# A minibinder on the β-sheet of a Bacillales protein

The target, a type 1 periplasmic binding fold superfamily protein from Bacillales: MKHTWIISLTSLLFILTACAPEAEIGHIEEETEIFLFSEGGDASISLNALMNNQSERPSDELILHLEVNDEEARDLFSEPELLTESEDETFAIGGGERFMVSETYLLDEAPEDPETLSGVIDGVIINEDGEEVYRFTFDQVEEA

The starting binder, 73 residues long: QRFHLGYRKFQGLPIYRLRLQLGDGDDEEREELAEEFEEAFEELWEEVDEDDDEDDREYLEAFRRQVEKIIQQ

A model of the two together, with the target as the first chain:
């Protein structure tokens, strides 16, 4: 019976460690894409992301951070800082639930081949402590 | 915040934002969310219709259909 107390203390310490980020964040690739539309030399994209929580526990408050991972692609954006969500617009995803974000960003010019946008933007999901909890890439591009 | 659809102009170009929390699939909740979205989209459509050509309108219709599909899942 004395060993039970030692095990319980160790289990308590393990439980405290296990309470840190229990949610399992992911995305749904089929609904995560870039829509490009251009008109008379002007262009913009809509970044659509469908995220999910595959666990039964609600997530912490999250921030979706958008990163351009290609130097040539960065030159296409007139105001690349618009690709970053603010801390004021955090979200949480309940257990087994989904969360959709869609937002428009301006380009300096239309790319000649829309497929050059494939894979150049990462979605980075960050908790309030600044830790990356999930990362995905926008691989699908459609022309409107 | 379960539903947010924002629209604004930036340097004369339309910019929209959607943030949508999808619940556990309760039919009544999905119907309410679809009605809220439809109402918000109609307001957005009226703002955009004056300034847009046909291509922008077709894009916004595709956006509407995608959102409605996701809500029903």
């Amino acid at each position: 019976m004395k060993h039970t107390w030692i095990i319980s203390l160790t289990s308590l310490l393990f439980i405290l460690t296990a309470c840190a980020p229990e949610a399992e964040i992911g995305h749904i690739e089929e609904e995560t894409e870039i829509f490009l539309f251009s008109e008379g030399g002007d262009a913009s994209i809509s970044l659509n992301a469908l995220m999910n929580n595959q666990s039964e526990r609600p997530s912490d408050e999250l921030i979706l951070h958008l990163e351009v991972n290609d130097e040539e692609a960065r030159d296409l954006f007139s105001e690349p800082e618009l690709l970053t969500e603010s801390e004021d617009e955090t979200f949480a995803i309940g257990g087994g639930e989904r969360f959709m974000v869609s937002e428009t960003y301006l380009l300096d010019e239309a790319p000649e081949d829309p497929e050059t946008l494939s894979g150049v933007i990462d979605g980075v999901i960050i908790n309030e402590d600044g830790e990356e909890v999930y990362r995905f890439t926008f691989d699908q591009v459609e022309e409107a | 915040q379960r539903f947010h659809l924002g629209y604004r102009k930036f340097q004369g170009l339309p910019i929209y934002r959607l943030r949508l929390q999808l619940g556990d699939g309760d039919d009544e909740e999905r119907e309410e969310l679809a009605e809220e979205f439809e109402e918000a989209f109609e307001e957005l459509w009226e703002e955009v219709d004056e300034d847009d050509d046909e291509d922008d309108r077709e894009y916004l219709e595709a956006f509407r259909r995608q959102v409605e599909k996701i809500i029903q899942q």

The site is a β-sheet with one edge running from target Arg98 to Thr104. The binder's second strand pairs with this edge through backbone hydrogen bonds. Its second helix lies across the sheet's face, over target Phe35, Phe37, Asn48 and Met100, and glutamates line the rim.

Every structure and binding effect described here is computed, and however plausible, none has been measured. Each mutant is built on the reference, the best design so far, and its changes are carried forward only if it becomes the new reference.

## The end of the paired strand

Gly23Ala adds a methyl group in the loop after the binder's second strand, where the glycine only grazes target Glu97. When this change enters the binder, predicted affinity falls sharply. The mutant cannot be placed reliably on the target. So faint a contact hardly explains the loss; the loop may need a backbone conformation that glycine adopts more easily than alanine.

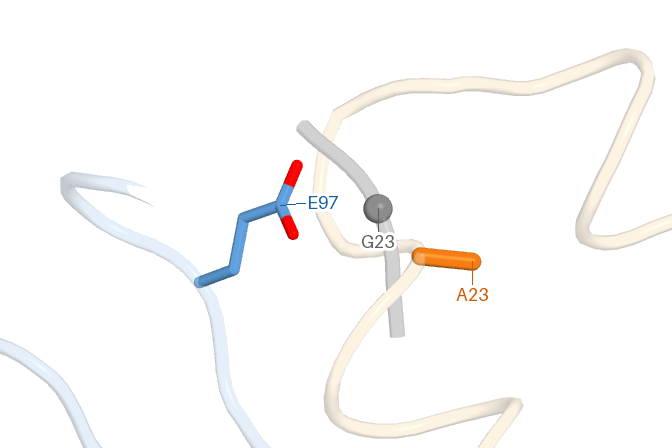
Gly23Ala near target Glu97, overlaid on the reference pose, with the old side chain gray, the new one orange and target residues blue. Throughout, dashed lines are the polar contacts of just the one model drawn; some don't hold up in repeat predictions, and the text doesn't count them.

Leu22Ile alters the preceding residue, which rests against target Arg98 and shares a backbone hydrogen bond with it. The binder with Leu22Ile should bind more avidly than the reference, and takes its place. Isoleucine keeps both interactions, while binder Leu13 loses touch with target Leu106, so the contacts do not account for the gain. Isoleucine's preference for β-structure may steady the strand's end.

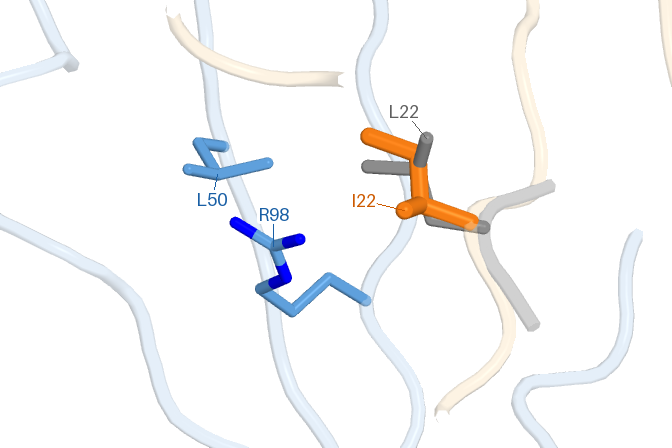
Leu22Ile beside target Leu50 and Arg98.

## The strand and helix around target Met100

Arg19Phe/Gln66Glu changes both strand and helix. Arg19 hydrogen-bonds to the backbone of target Glu89 and lies against Phe99, while Gln66 hydrogen-bonds to target Glu33 and Asn48. Against the reference, the prediction is much weaker binding. No dependable pose emerges. Phenylalanine cannot donate arginine's hydrogen bond, and glutamate would bring negative charge to an acidic patch, so either could be responsible.

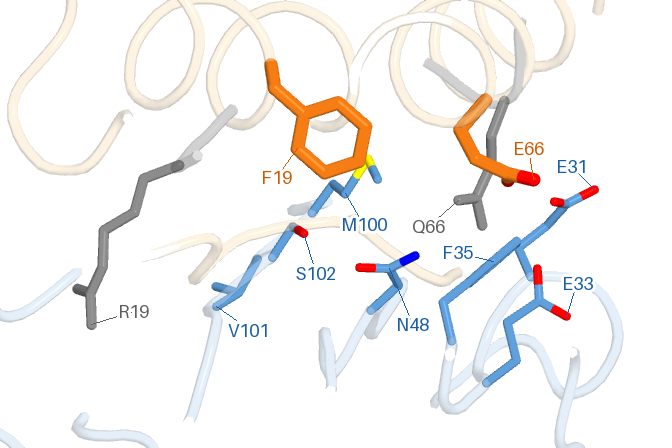
Arg19Phe/Gln66Glu overlaid on the reference pose, with target Glu31, Glu33, Phe35, Asn48 and Met100 to Ser102.

The binder next receives Ile15Val/Ile70Phe/Gln73Asn. Ile15 touches target Thr104 and Leu106, Ile70 nestles among target Glu31, Leu50 and Met100, and Gln73 hydrogen-bonds to target Glu31 and Arg98. The computed outcome is a steep decline, with no settled binding mode. A ring at 70 might crowd its niche, and the shorter side chains might fall short of their partners, but these effects cannot be separated.

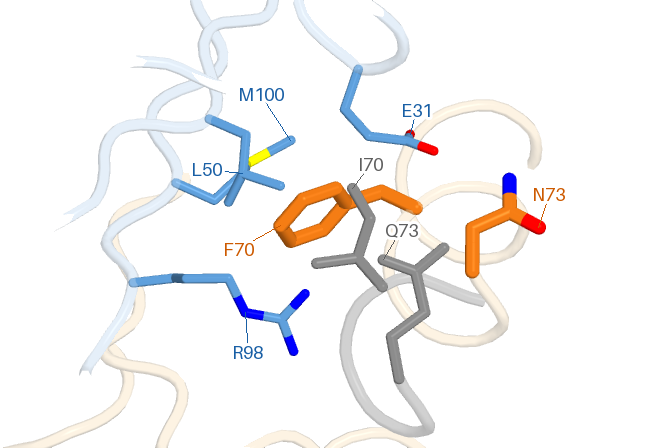
Ile70Phe and Gln73Asn with target Glu31, Leu50, Arg98 and Met100.

Leu18Val/Ile22Gly/Gly23Ala runs along the strand and into the loop. Leu18 contacts target Met100 and pairs with the backbone of Ser102, Ile22 pairs with target Arg98, and Gly23 skims target Glu97. With these changes, modelled affinity drops steeply and the pose becomes uncertain. Gly23Ala is damaging alone, so this mutant says little about the other two.

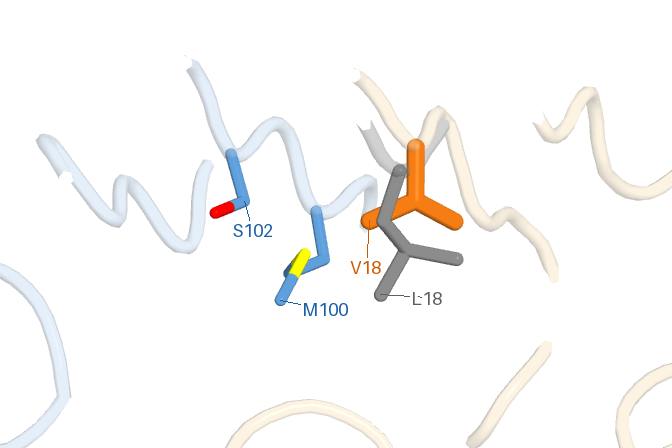
Leu18Val beside target Met100 and Ser102.

Leu20Met/Ile22Gly replaces the residues whose backbones bond to target Met100 and Arg98, respectively. This binder should bind far less avidly than the reference. Again, no trustworthy complex forms. Methionine preserves hydrophobic bulk, whereas glycine removes a side chain and loosens the backbone. That makes Ile22Gly the likelier cause, although it is not isolated.

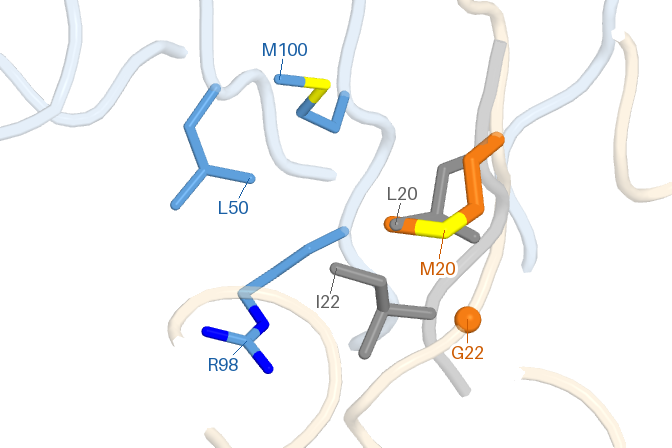
Leu20Met/Ile22Gly with target Leu50, Arg98 and Met100.

Leu20Val shortens the residue paired with the backbone of target Met100. Compared with the reference, predicted binding is weaker. Valine retains the hydrogen bond and packs against Met100, but the pose shifts: binder Phe10 and Ile15 pick up target Leu82 while losing Leu106 and Thr104, respectively. A short, branched side chain here may seat the whole binder less well.

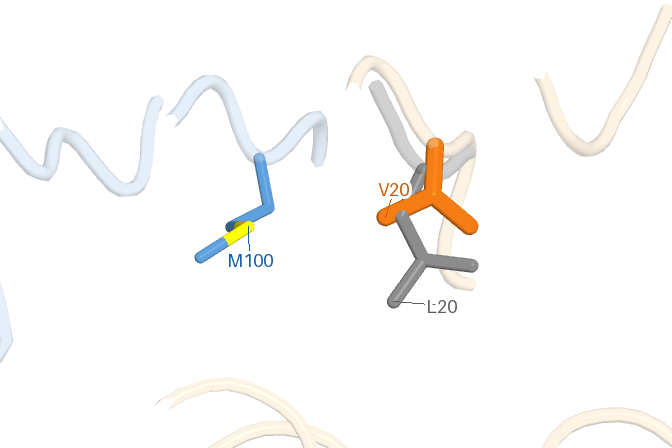
Leu20Val beside target Met100.

## The helix and the acidic rim

Two changes are made to the helix: Ala62Lys/Gln66His. Ala62 scarcely reaches target Phe35, and Gln66 hydrogen-bonds to target Glu33 and Asn48. The predicted outcome is an improvement, and this mutant becomes the reference. Lys62 lies against target Phe35 and Ala144 and forms a salt bridge with Glu142. His66 packs among target Glu31, Glu33, Phe35 and Asn48. Both appear to cover more of the sheet while remaining polar enough for its acidic rim, though neither can be credited alone.

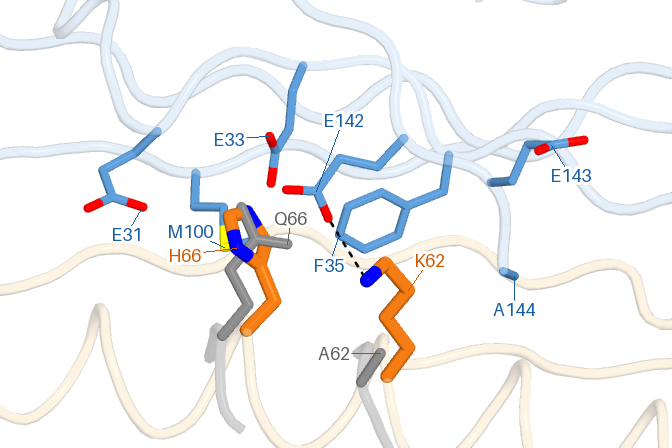
Ala62Lys/Gln66His with target Glu31, Glu33, Phe35, Met100 and Glu142 to Ala144.

Ile22Gly/Asp55Arg/Lys62Arg alters three contacts: Ile22 with target Arg98, Asp55 with target Phe37 near the like-charged Glu39, and Lys62 with target Phe35, Glu142 and Ala144. When these changes go in, predicted affinity falls a long way. Arg55 gains a salt bridge to target Asp42, and several like-charge encounters disappear. However, Gly22 loses the backbone bond to Arg98, and Arg62 keeps only Phe35. Better charge matching apparently cannot offset those losses.

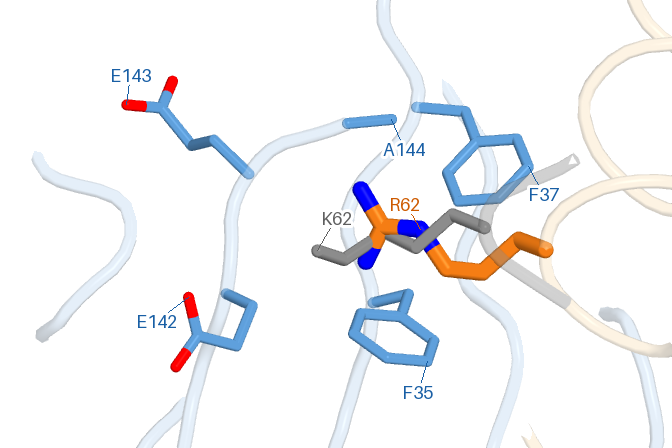
Lys62Arg with target Phe35, Phe37 and Glu142 to Ala144.

## The middle of the paired strand

Tyr16Phe/Arg17Phe/Leu20Met makes the strand less polar. Tyr16 hydrogen-bonds to target Ser46 and Thr104, Arg17 forms salt bridges with target Glu89 and Glu103, and Leu20 pairs with and touches target Met100. This binder should bind more avidly than the reference, and replaces it.

Phe16 still packs against Ser46, without the hydrogen bond. Phe17 gives up the salt bridges and leans on target Glu85, while Met20 keeps leucine's contacts. Elsewhere, binder Phe63 reaches target Ser102, and His66 bonds to the backbone of target Glu31. The lost polar interactions may have been worth little in competition with water, but no single change explains the gain. Met20 is at least tolerated, which adds to the earlier suspicion of Gly22.

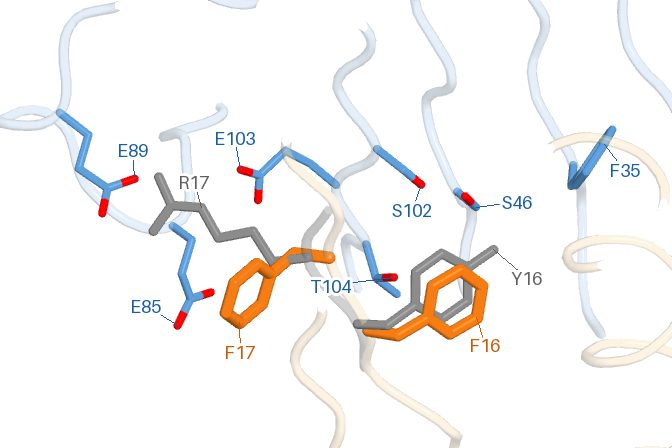
Tyr16Phe and Arg17Phe with target Phe35, Ser46, Glu85, Glu89 and Ser102 to Thr104.

Arg8Lys/Leu18Val/Asp55Leu spans both strands and the helix. Arg8 forms a salt bridge with target Glu85, Leu18 touches target Met100 and pairs with Ser102, and Asp55 meets target Phe37. Set against the reference, modelled binding is far weaker. Lys8 loses the salt bridge, and binder Phe17 moves from Glu85 to Glu103. Val18 stays paired, and Leu55 contacts target Phe37, Asp42 and Ala43. The lost bridge or the smaller residue at 18 could outweigh this added packing.

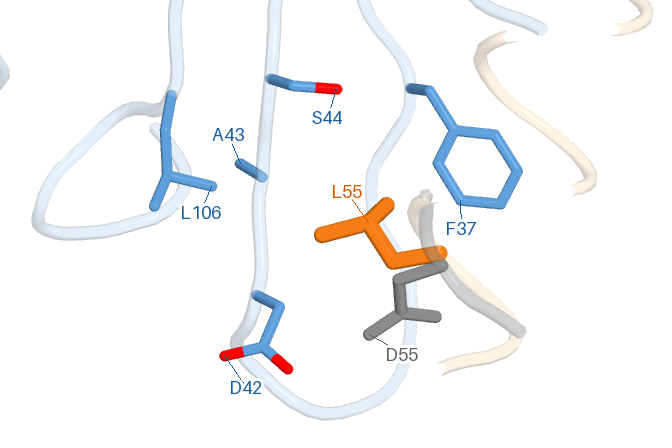
Asp55Leu with target Phe37, Asp42, Ala43, Ser44 and Leu106, the reference overlaid on the mutant's pose.

## The helix near target Phe37, and the strand's end

The binder is given Ile22Gly/Glu58Arg/Tyr59Val. Ile22 lies against target Arg98, Glu58 has no lasting target contact, and Tyr59 covers target Phe37 and Ala144. The expected outcome is a large decline. Arg58 finds a salt bridge with target Asp42, but Val59 trades both of tyrosine's partners for target Leu106, and Gly22 retains only its backbone bond. The loss of two substantial side chains probably counts for more than the new ion pair.

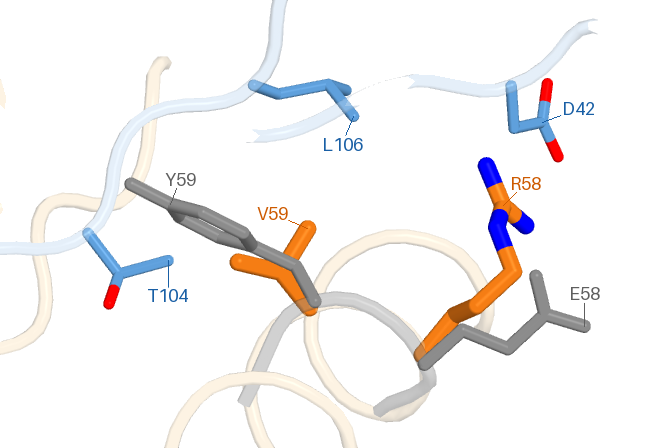
Glu58Arg and Tyr59Val with target Asp42, Thr104 and Leu106, the reference overlaid on the mutant's pose.

Ile22Gly/Tyr59Val/Phe63Leu again trims the residues against target Arg98 and Phe37, along with the ring that touches target Ser102. With these changes in place, computed affinity falls heavily. Gly22 pairs without packing, Val59 keeps Phe37 but not Ala144, and Leu63 meets target Phe35 instead of Ser102. Binder Phe10 and Leu13 lose contacts too. Smaller residues may fill the interface poorly, although Gly22 obscures what the aromatic rings themselves contribute.

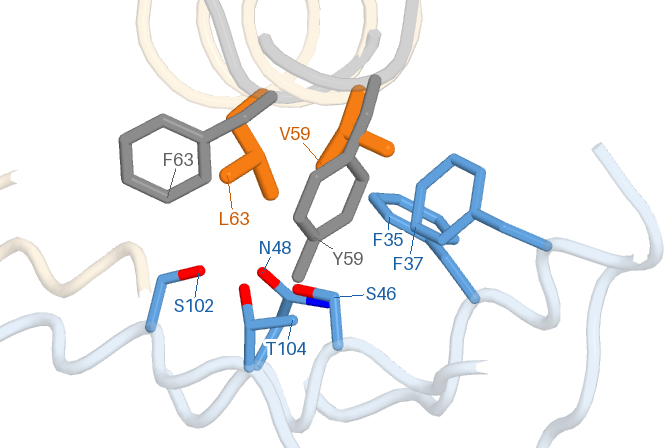
Tyr59Val and Phe63Leu with target Phe35, Phe37, Ser46, Asn48, Ser102 and Thr104, the reference overlaid on the mutant's pose.

## The sheet's face and margins

Pro14Gly/Met20Asn/Val67Tyr replaces a proline resting on target Phe37 and two residues packed against target Met100. The resulting binder should bind far less avidly than the reference, and its position on the target is unresolved. A looser backbone at 14, a polar amide in hydrophobic surroundings at 20 and excess bulk at 67 are all possible causes.

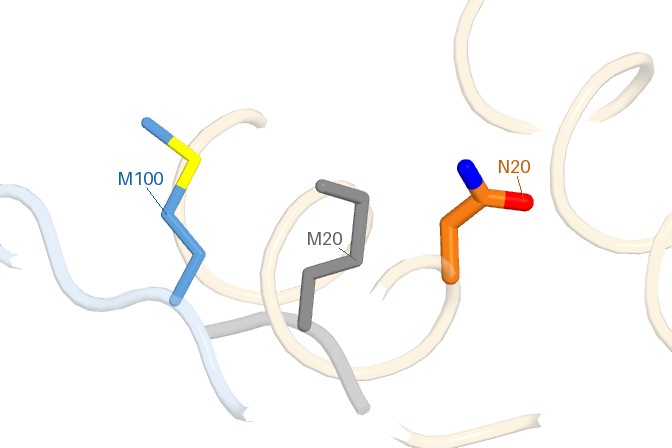
Met20Asn beside target Met100, overlaid on the reference pose.

Leu18Val now appears alone, at the residue that touches target Met100 and pairs with Ser102. Relative to the reference, predicted binding is much weaker. Valine preserves both interactions and even packs against Ser102. Yet binder Phe16 loses target Ser46, Phe17 loses target Glu85, and His66 loses its bond to the backbone of target Glu31. Leucine's length may set a spacing that these other contacts need. This change could also account for much of the loss in earlier mutants carrying it.

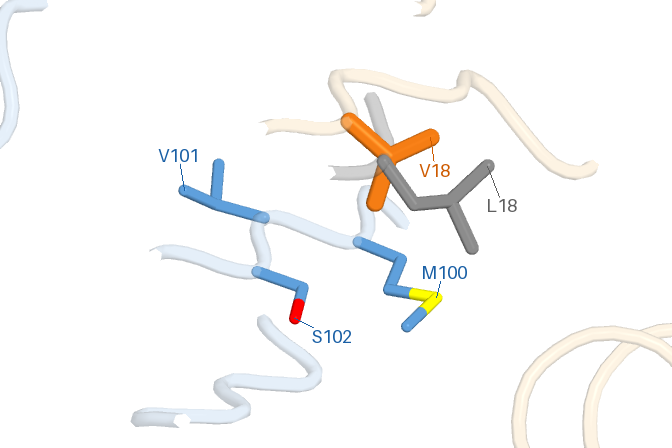
Leu18Val with target Met100, Val101 and Ser102.

Two charge-preserving changes are made: Lys62Arg/Lys69Arg. The lysines form salt bridges with target Glu142 and Glu31, respectively, and Lys62 also touches target Phe35 and Ala144. The predicted outcome is a decline. Both bridges survive, but Arg62 loses its packing with Glu142 and Ala144, as in its earlier appearance, and binder Tyr59 also leaves Ala144. Lysine's slimmer tip may suit this corner better, though Arg69 could contribute to the loss.

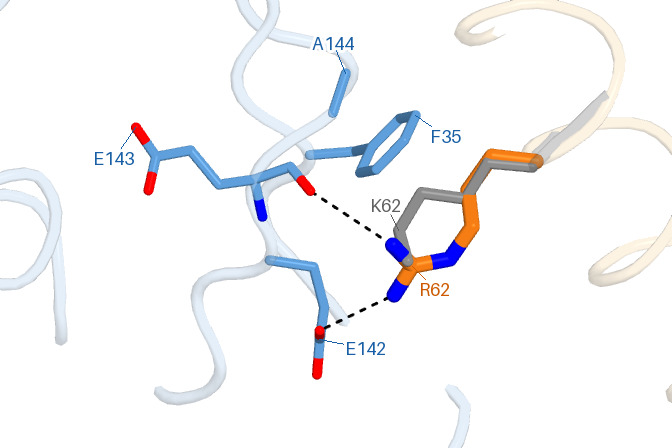
Lys62Arg with target Phe35 and Glu142 to Ala144.

Gln11Gly/Leu18Val/Ile22Gly changes a loop residue that brushes target Asp42 and Leu106, plus the strand residues paired with target Ser102 and Arg98. When these enter the binder, predicted affinity drops sharply and no reliable pose remains. Leu18Val is costly by itself, and Ile22Gly is again suspect, so the effect of Gln11Gly is unknown.

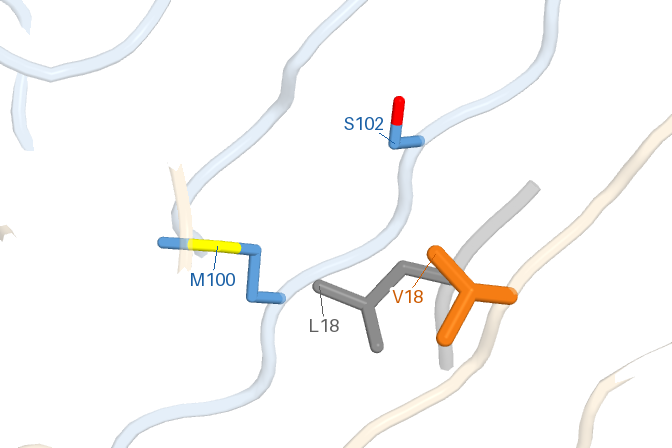
Leu18Val next to target Met100 and Ser102.

## The interface as a whole

The best design carries Tyr16Phe/Arg17Phe/Leu20Met/Leu22Ile/Ala62Lys/Gln66His. It has a confidently modelled interface and is predicted to bind far better than the starting binder.

Its sequence: QRFHLGYRKFQGLPIFFLRMQIGDGDDEEREELAEEFEEAFEELWEEVDEDDDEDDREYLEKFRRHVEKIIQQ

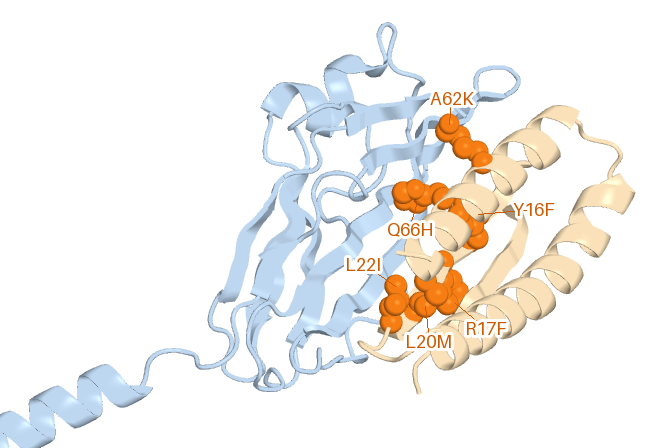
The final complex, with the target pale blue, the binder pale orange and side chains that differ from the start as orange spheres.

The predictions favor a binder strand paired with target Arg98, Met100 and Ser102 and furnished with substantial hydrophobic side chains: leucine at 18, methionine or leucine at 20, and isoleucine at 22, followed by glycine at 23. These positions have the clearest support from single changes. Phenylalanines at 16 and 17 are favored as part of a group with Met20.

On the binder's helix, the models favor Lys62 and His66 together, combining packing against target Phe35 with polar contacts to the acidic rim. Tyr59, Phe63, Val67 and Ile70 cover the sheet, while Arg8, Arg19 and Lys69 meet target glutamates. These are worth retaining, although none is tested alone.

The predictions argue against valine at 18 or 20 and alanine at 23. Every mutant with glycine at 22 also fares badly, though always alongside other changes. New salt bridges to target Asp42 do not rescue mutants that give up packing elsewhere. Above all, the models favor side chains that fill the space along the paired strand and beneath the helix.